A phenylalanine on a loop near the N terminus is the most distinctive residue of this site on the protein translation factor sui1, with nanobody side chains gathered around it in the starting model. The rest of the site combines charged loops with a partly hydrophobic helical surface. Every structure and binding outcome here comes from computation, not experiment.

Target sequence: MSAIQNFNTVDPFADTGDDDAQPLNNIHIRIQQRNGRKTLTTVQGLPREFDQKRILRALKKDFACNGTIVKDDDLGEVIQLQGDQRIKVMEFLTQQLGLQKKNIKIHGF

Starting nanobody: QLQLVESGGGLVQAGGSMRLSCAASRNLNIIIYGWHRQAPGKQRELVAKIEDDITDYADSVKGRFTISRDNTKNTVYLQMNSLKVEDTAVYYCAAHAEFVKRAYWGQGTQVTVSS

Predicted complex (target, then binder):
Amino acid sequence: MSAIQNFNTVDPFADTGDDDAQPLNNIHIRIQQRNGRKTLTTVQGLPREFDQKRILRALKKDFACNGTIVKDDDLGEVIQLQGDQRIKVMEFLTQQLGLQKKNIKIHGF
Amino acid sequence: QLQLVESGGGLVQAGGSMRLSCAASRNLNIIIYGWHRQAPGKQRELVAKIEDDITDYADSVKGRFTISRDNTKNTVYLQMNSLKVEDTAVYYCAAHAEFVKRAYWGQGTQVTVSS
Repeated sequence: MSAIQNFNTVDPFADTGDDDAQPLNNIHIRIQQRNGRKTLTTVQGLPREFDQKRILRALKKDFACNGTIVKDDDLGEVIQLQGDQRIKVMEFLTQQLGLQKKNIKIHGF
Repeated sequence: QLQLVESGGGLVQAGGSMRLSCAASRNLNIIIYGWHRQAPGKQRELVAKIEDDITDYADSVKGRFTISRDNTKNTVYLQMNSLKVEDTAVYYCAAHAEFVKRAYWGQGTQVTVSS
């Protein structure tokens, strides 16, 4: 009977059943310098309800930069973007994802 | 967090009309809205959905119900005409925002159609 459950994935509103309300943790936007010439922006702590791969694709397109997702044993999935994208990321998170500024920490200013 | 709040439900005579509204609490990029309903003891069923300008309806309501959206108000509507007693149910608004894995759901609004 396992094939019957696949019919529920066609409904764009189907509940997956594993998304309990999660406490909001702070989201951290950081800058790192690699070798002193290149700058990376990292984004850590996005709630698990968000699709990180799709978000990365949009960020790369909108910011015209490269990026990747790195898995960290302690931090979970972390988005990395080339350049100092901190302000653009903050705007994206608040405007596109509806996240509150009080839950977003920008570091390195 | 996105919240969906339904309104407009209540008691209506068979053959009557009713309009449901569902307002999203934030200005998010909602890709698709849907209305579902659940009668007592039955499974929740999709009634209508709208993605951009493309609408789709369950056969049981086609021609009687119309879904529409107003993106400036972050609101989706369900116009229900020619109501039947079997349309009695709790109606739920659902929305799937861009970049989110699962849909958001409202708490539901009761629609009761009396003979």

Numbering runs sequentially along each chain, not by an antibody scheme. That phenylalanine is target F13, and it meets binder I32, H36, L46, A94, A103 and W105. Binder CDR3 also runs along target R48 to D51 and reaches the helices, while CDR1 lies by target L97 and G98. This nanobody is the first working design.

The first design, N29→G in CDR1, is predicted to be deleterious. The asparagine only grazes target Q96, yet with glycine the complex cannot be placed reliably. So faint a contact hardly explains the result, though glycine may leave the loop too flexible. N29 stays.

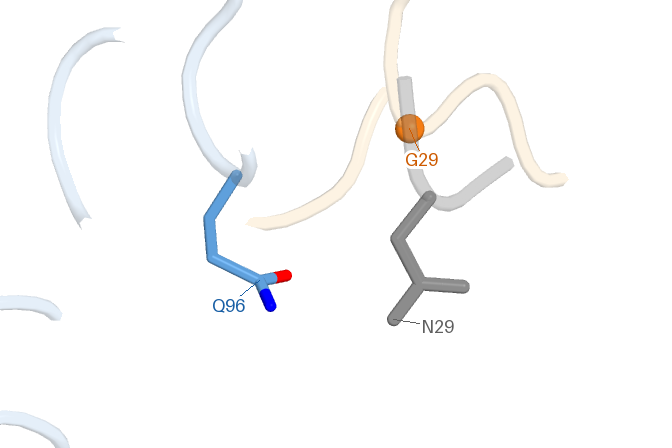
Binder N29→G beside target Q96, with the old side chain in gray, the new one in orange and the target in blue. Only one of the repeated predictions is pictured each time, with dashes for its possible hydrogen bonds; the description keeps to bonds found in a majority of the models.

A94→V, at the base of CDR3, is predicted to be neutral. Alanine and valine both rest against target F13, so there seems to be room for a branched side chain but no reward for it. The working design keeps alanine.

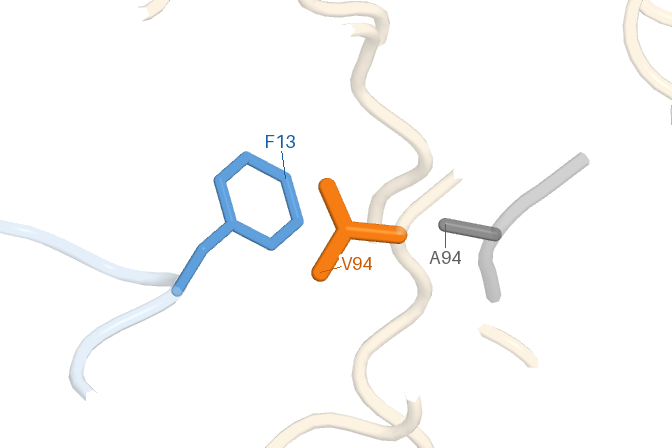
Binder A94→V with target F13.

For R26→E in CDR1, the prediction is deleterious. Arginine lies against target G98 and hydrogen-bonds to its backbone, whereas glutamate finds no lasting contact. G98 comes just after a helix, where exposed carbonyl oxygens could make a negative charge unwelcome. The edit is dropped.

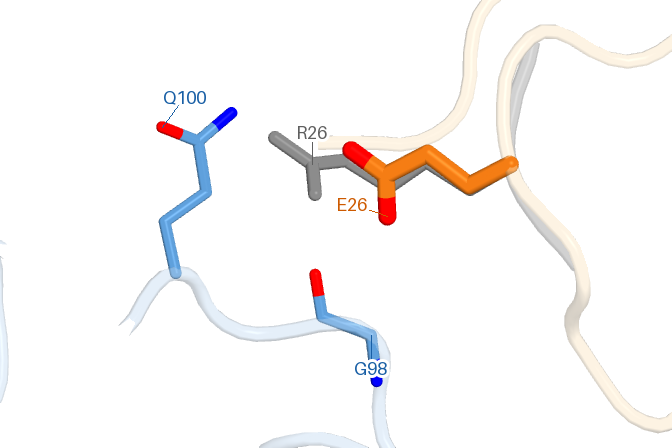
Binder R26→E near target G98 and Q100.

G34→F, also in CDR1, comes out as neutral in the prediction. Glycine brushes target F13, but the new ring makes no persistent contact with the target. The pose shifts, binder I32 leaves target P12 and F13, and binder H36 leaves F13 too. The contacts do not explain why these losses cost so little. G34 is retained.

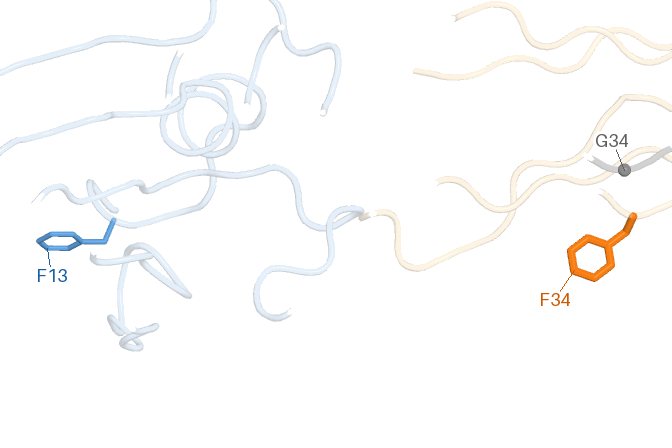
Binder G34→F with target F13.

The next design, R26→P, is predicted to be beneficial. Proline gives up the hydrogen bond to target G98 and only skims that residue, while binder R102 gains a salt bridge to target E49. The hydrogen bond is evidently dispensable, so its loss alone is unlikely to explain the glutamate result. Proline carries no charge and restricts the backbone, which may hold CDR1 in a suitable shape. P26 enters the working design.

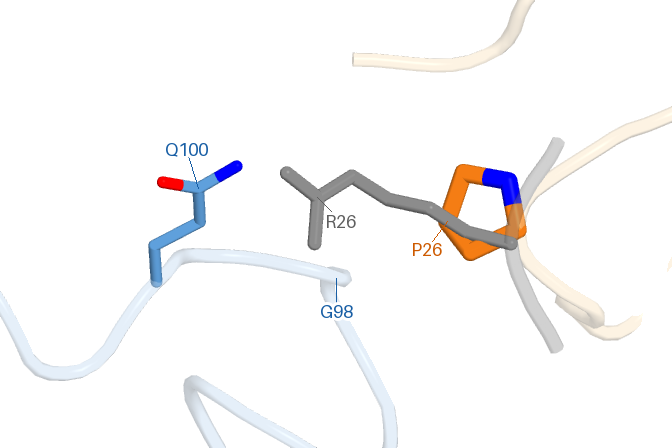
Binder R26→P near target G98 and Q100.

F99→L in CDR3 is predicted to be strongly deleterious. The phenylalanine nestles among target R54, I55, A58, F92 and L97, and its backbone hydrogen-bonds to that of target D51. With leucine, no dependable binding arrangement emerges. Leucine is hydrophobic too, but it probably lacks the size and flat face needed to fill this space between the helices. F99 stays.

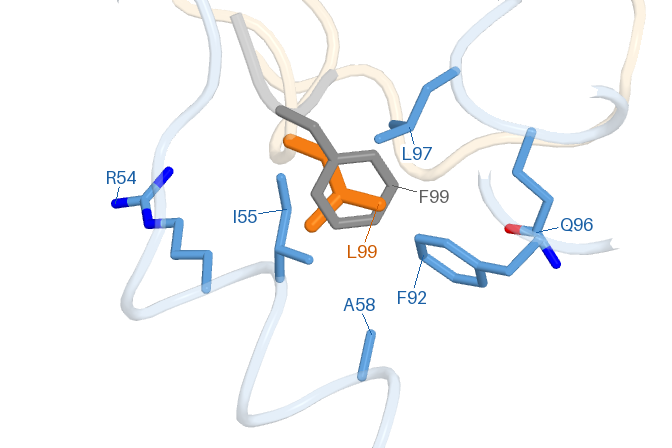
Binder F99→L among target R54, I55, A58, F92, Q96 and L97.

With F99→M, the predicted effect is again strongly deleterious. The ring's packing against the helices gives way to a complex whose geometry is uncertain. Methionine is longer and more adaptable than leucine, so its failure strengthens the inference that this pocket favors a broad, rigid ring. The working design is unchanged.

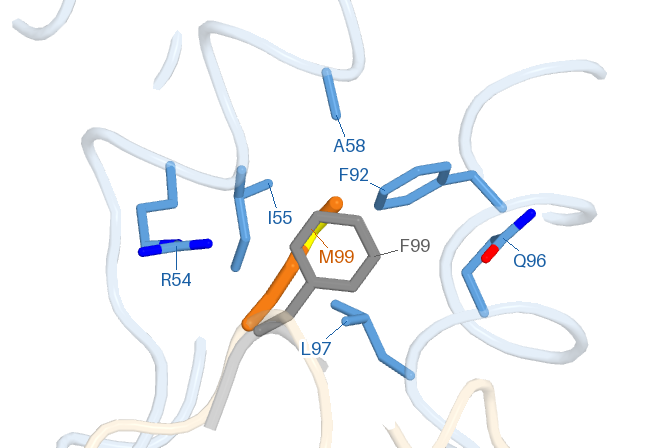
Binder F99→M among target R54, I55, A58, F92, Q96 and L97.

In CDR2, Y57→H is predicted to be neutral. Tyrosine has no regular partner on the target, and histidine just reaches target F7, as one might expect at the rim of an interface. The salt bridge from binder E98 to target R54 disappears without an evident penalty. The edit is not kept.

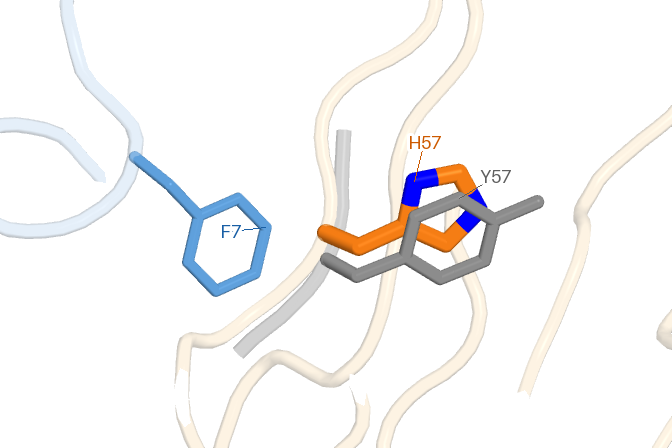
Binder Y57→H near target F7.

R102→G in CDR3 has a deleterious predicted effect. In the working design, arginine lies against target D19 and forms a salt bridge with E49, and glycine keeps neither contact. The pose moves, binder H36 loses a hydrogen bond to target D11, and both H36 and binder L46 come away from target F13. The cost could reflect the missing side chain, a looser CDR3 backbone or both. R102 remains.

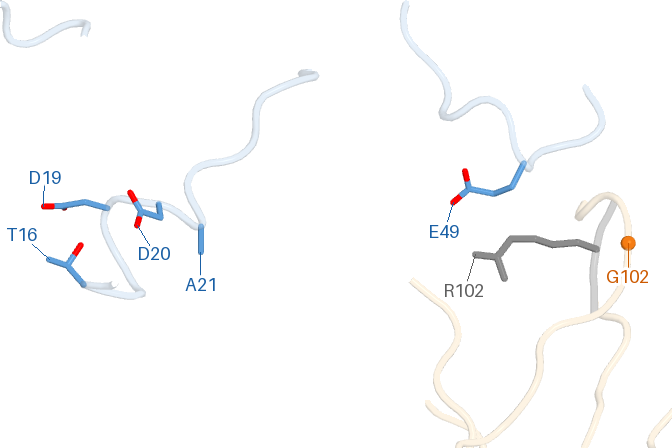
Binder R102→G with target T16, D19, D20, A21 and E49.

The binder's A58→L, in CDR2, is predicted to be neutral. Alanine makes no sustained contact, and leucine merely grazes target F7. The added hydrophobic surface is probably too little buried to matter, and the edit is set aside.

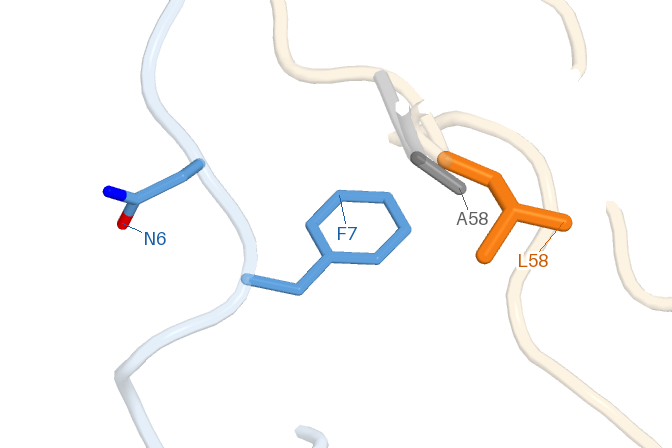
Binder A58→L near target N6 and F7.

A58→Q at the same binder position is likewise predicted to be neutral. Glutamine also brushes target F7, while binder K101 loses its hydrogen bond to the backbone of target R48. With polar and hydrophobic replacements faring alike, this position seems to contribute little. Alanine stays.

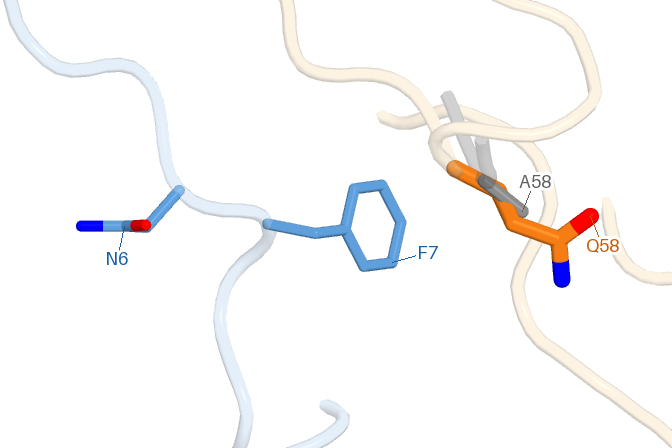
Binder A58→Q near target N6 and F7.

Back in CDR1, L28→F is predicted to be strongly deleterious. Leucine sits against target L97, but the larger ring makes only glancing contact with L97 and G98. Salt bridges from binder E98 to target R54 and from binder R102 to target E49 are also lost. The ring may be too bulky to settle at the helix end, disturbing the neighboring CDR3 as well. The edit is discarded.

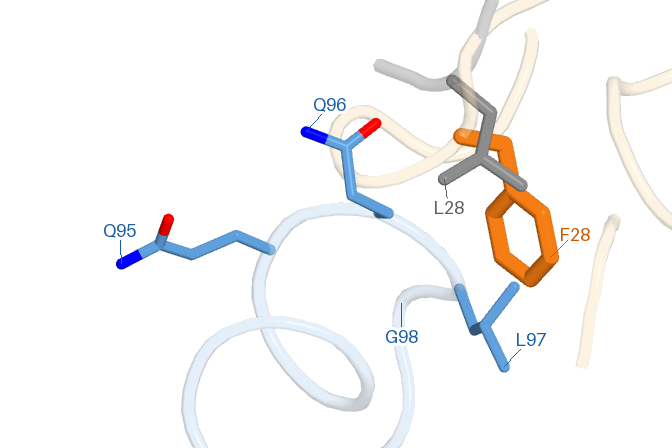
Binder L28→F beside target Q95, Q96, L97 and G98.

The prediction for Y57→G is neutral. Tyrosine has no stable hold on the target, and glycine comes only marginally into contact with target F7. That the whole ring can go, taken with the histidine result, suggests the interface does not depend on it. The working design keeps Y57.

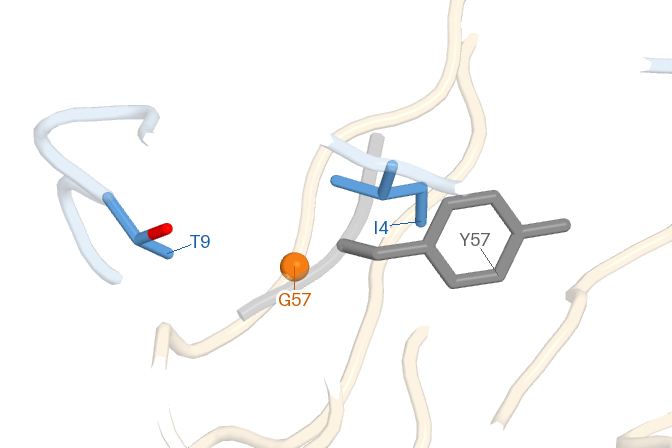
Binder Y57→G with target I4 and T9.

E98→K, a charge reversal in CDR3, is predicted to be deleterious. The salt bridge to target R54 is replaced by a backbone hydrogen bond to the same residue. Binder N29 gains a hydrogen bond to target Q96, but binder K101 loses its bond to the target R48 backbone and binder R102 its bridge to target E49. Since Y57→H loses the R54 bridge without harm, the likelier problem is a positive charge beside that arginine, or the wider rearrangement. E98 is kept.

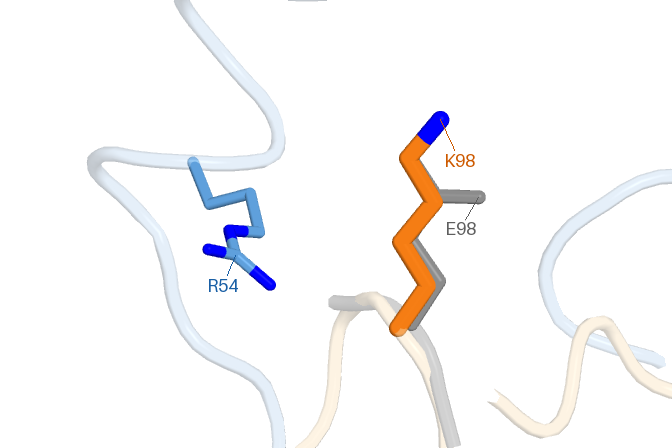
Binder E98→K with target R54.

V100→Y in CDR3 is predicted to be beneficial. Valine lies against target E49 and F50. Tyrosine keeps the F50 contact and adds a hydrogen bond to the backbone of target L97. Binder L28 and F99 both gain packing against target Q96, although the bridge from binder R102 to target E49 goes. A long aromatic side chain with a hydroxyl tip plausibly suits this spot because it can span the gap from loop to helix end. Y100 joins P26 in the working design.

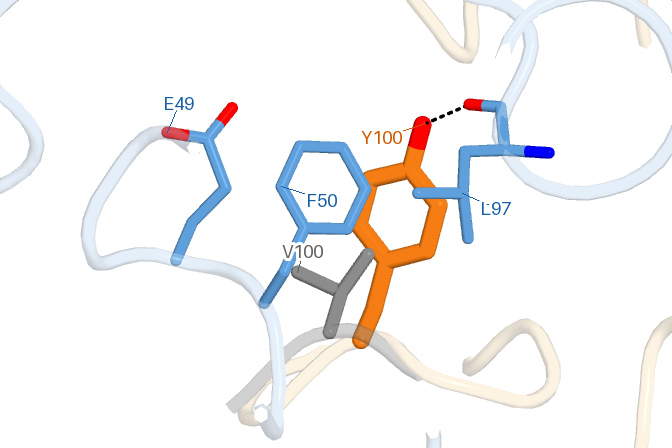
Binder V100→Y with target E49, F50 and L97.

For L28→V, the predicted effect is beneficial. Leucine by now touches target Q96 and L97, and valine keeps only L97. The pose shifts, binder Q1 loses a backbone hydrogen bond with target G98, and binder L46 and A58 part from target F7. These losses do not explain a gain, but alongside the phenylalanine result they hint that a compact side chain fits this spot more easily. V28 is carried forward.

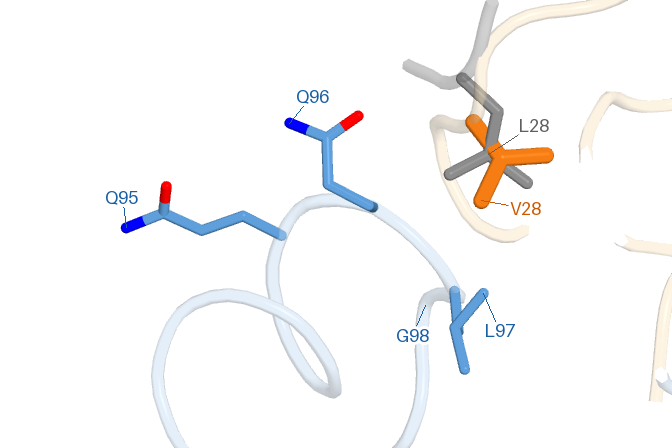
Binder L28→V beside target Q95, Q96, L97 and G98.

K101→Y in CDR3 is predicted to be deleterious. Lysine stretches along target E49, F50 and D51, pairs backbone to backbone with E49 and hydrogen-bonds to the backbone of R48. Tyrosine preserves the backbone pairing and the F50 and D51 contacts, but loses the R48 bond and the packing against E49, and the pose changes. A slender, positive side chain probably suits this acidic loop better than a stiff ring. K101 stays.

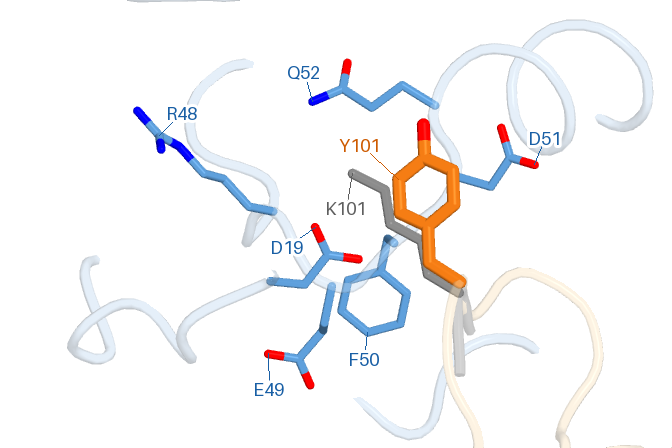
Binder K101→Y with target D19, R48, E49, F50, D51 and Q52.

At the neighboring position, R102→Y is predicted to be neutral. Arginine here forms a salt bridge with target D19, whereas tyrosine has no consistent contact and the pose shifts. The charge therefore seems dispensable. Glycine's earlier penalty may owe more to flexibility or lost bulk, though the two edits are made on different working designs. R102 is retained.

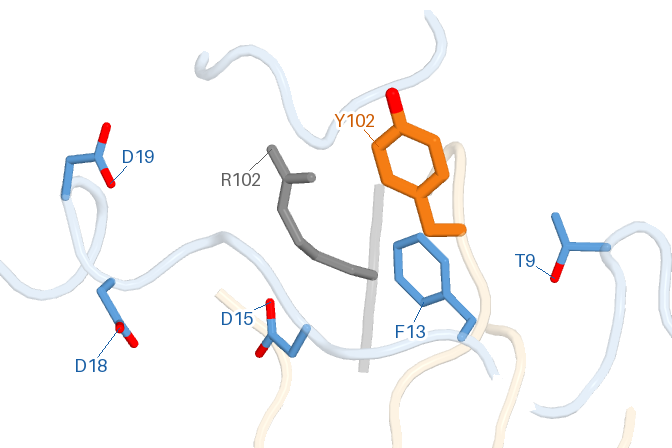
Binder R102→Y with target T9, F13, D15, D18 and D19.

The best design overall carries R26→P, L28→V and V100→Y. It is predicted to be far better than the starting nanobody, and its interface is modelled with confidence.

Final sequence: QLQLVESGGGLVQAGGSMRLSCAASPNVNIIIYGWHRQAPGKQRELVAKIEDDITDYADSVKGRFTISRDNTKNTVYLQMNSLKVEDTAVYYCAAHAEFYKRAYWGQGTQVTVSS

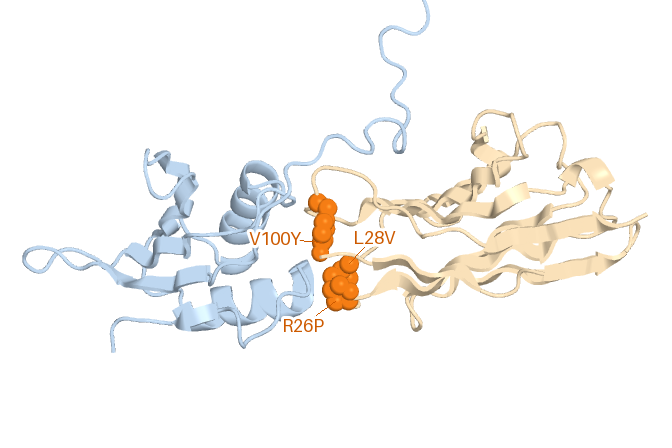
The whole final complex, with the target in pale blue, the binder in pale orange and the side chains that differ from the start as orange spheres.

The predictions favor a binder whose CDR3 fits the target's helices and the loop beside them. Binder F99 supplies an aromatic ring against target R54, I55, A58, F92, Q96 and L97. Binder Y100 lies on target E49 and F50 and bonds to the L97 backbone, while binder K101 follows target R48 to D51 with a long, positive side chain. Opposite target R54, glutamate is preferred to lysine at binder position 98.

In CDR1, the predictions favor proline at 26 and a compact hydrophobic residue at 28, facing target G98 and L97. Target F13 remains surrounded by binder I32, H36, L46, A94, A103 and W105, and extra bulk at binder 34 or 94 brings no predicted gain. Nor do the edits tried at binder 57 and 58. The binder changes to avoid above all are leucine or methionine at 99 and phenylalanine at 28, followed by glutamate at 26, lysine at 98, tyrosine at 101 and glycine at 29 or 102.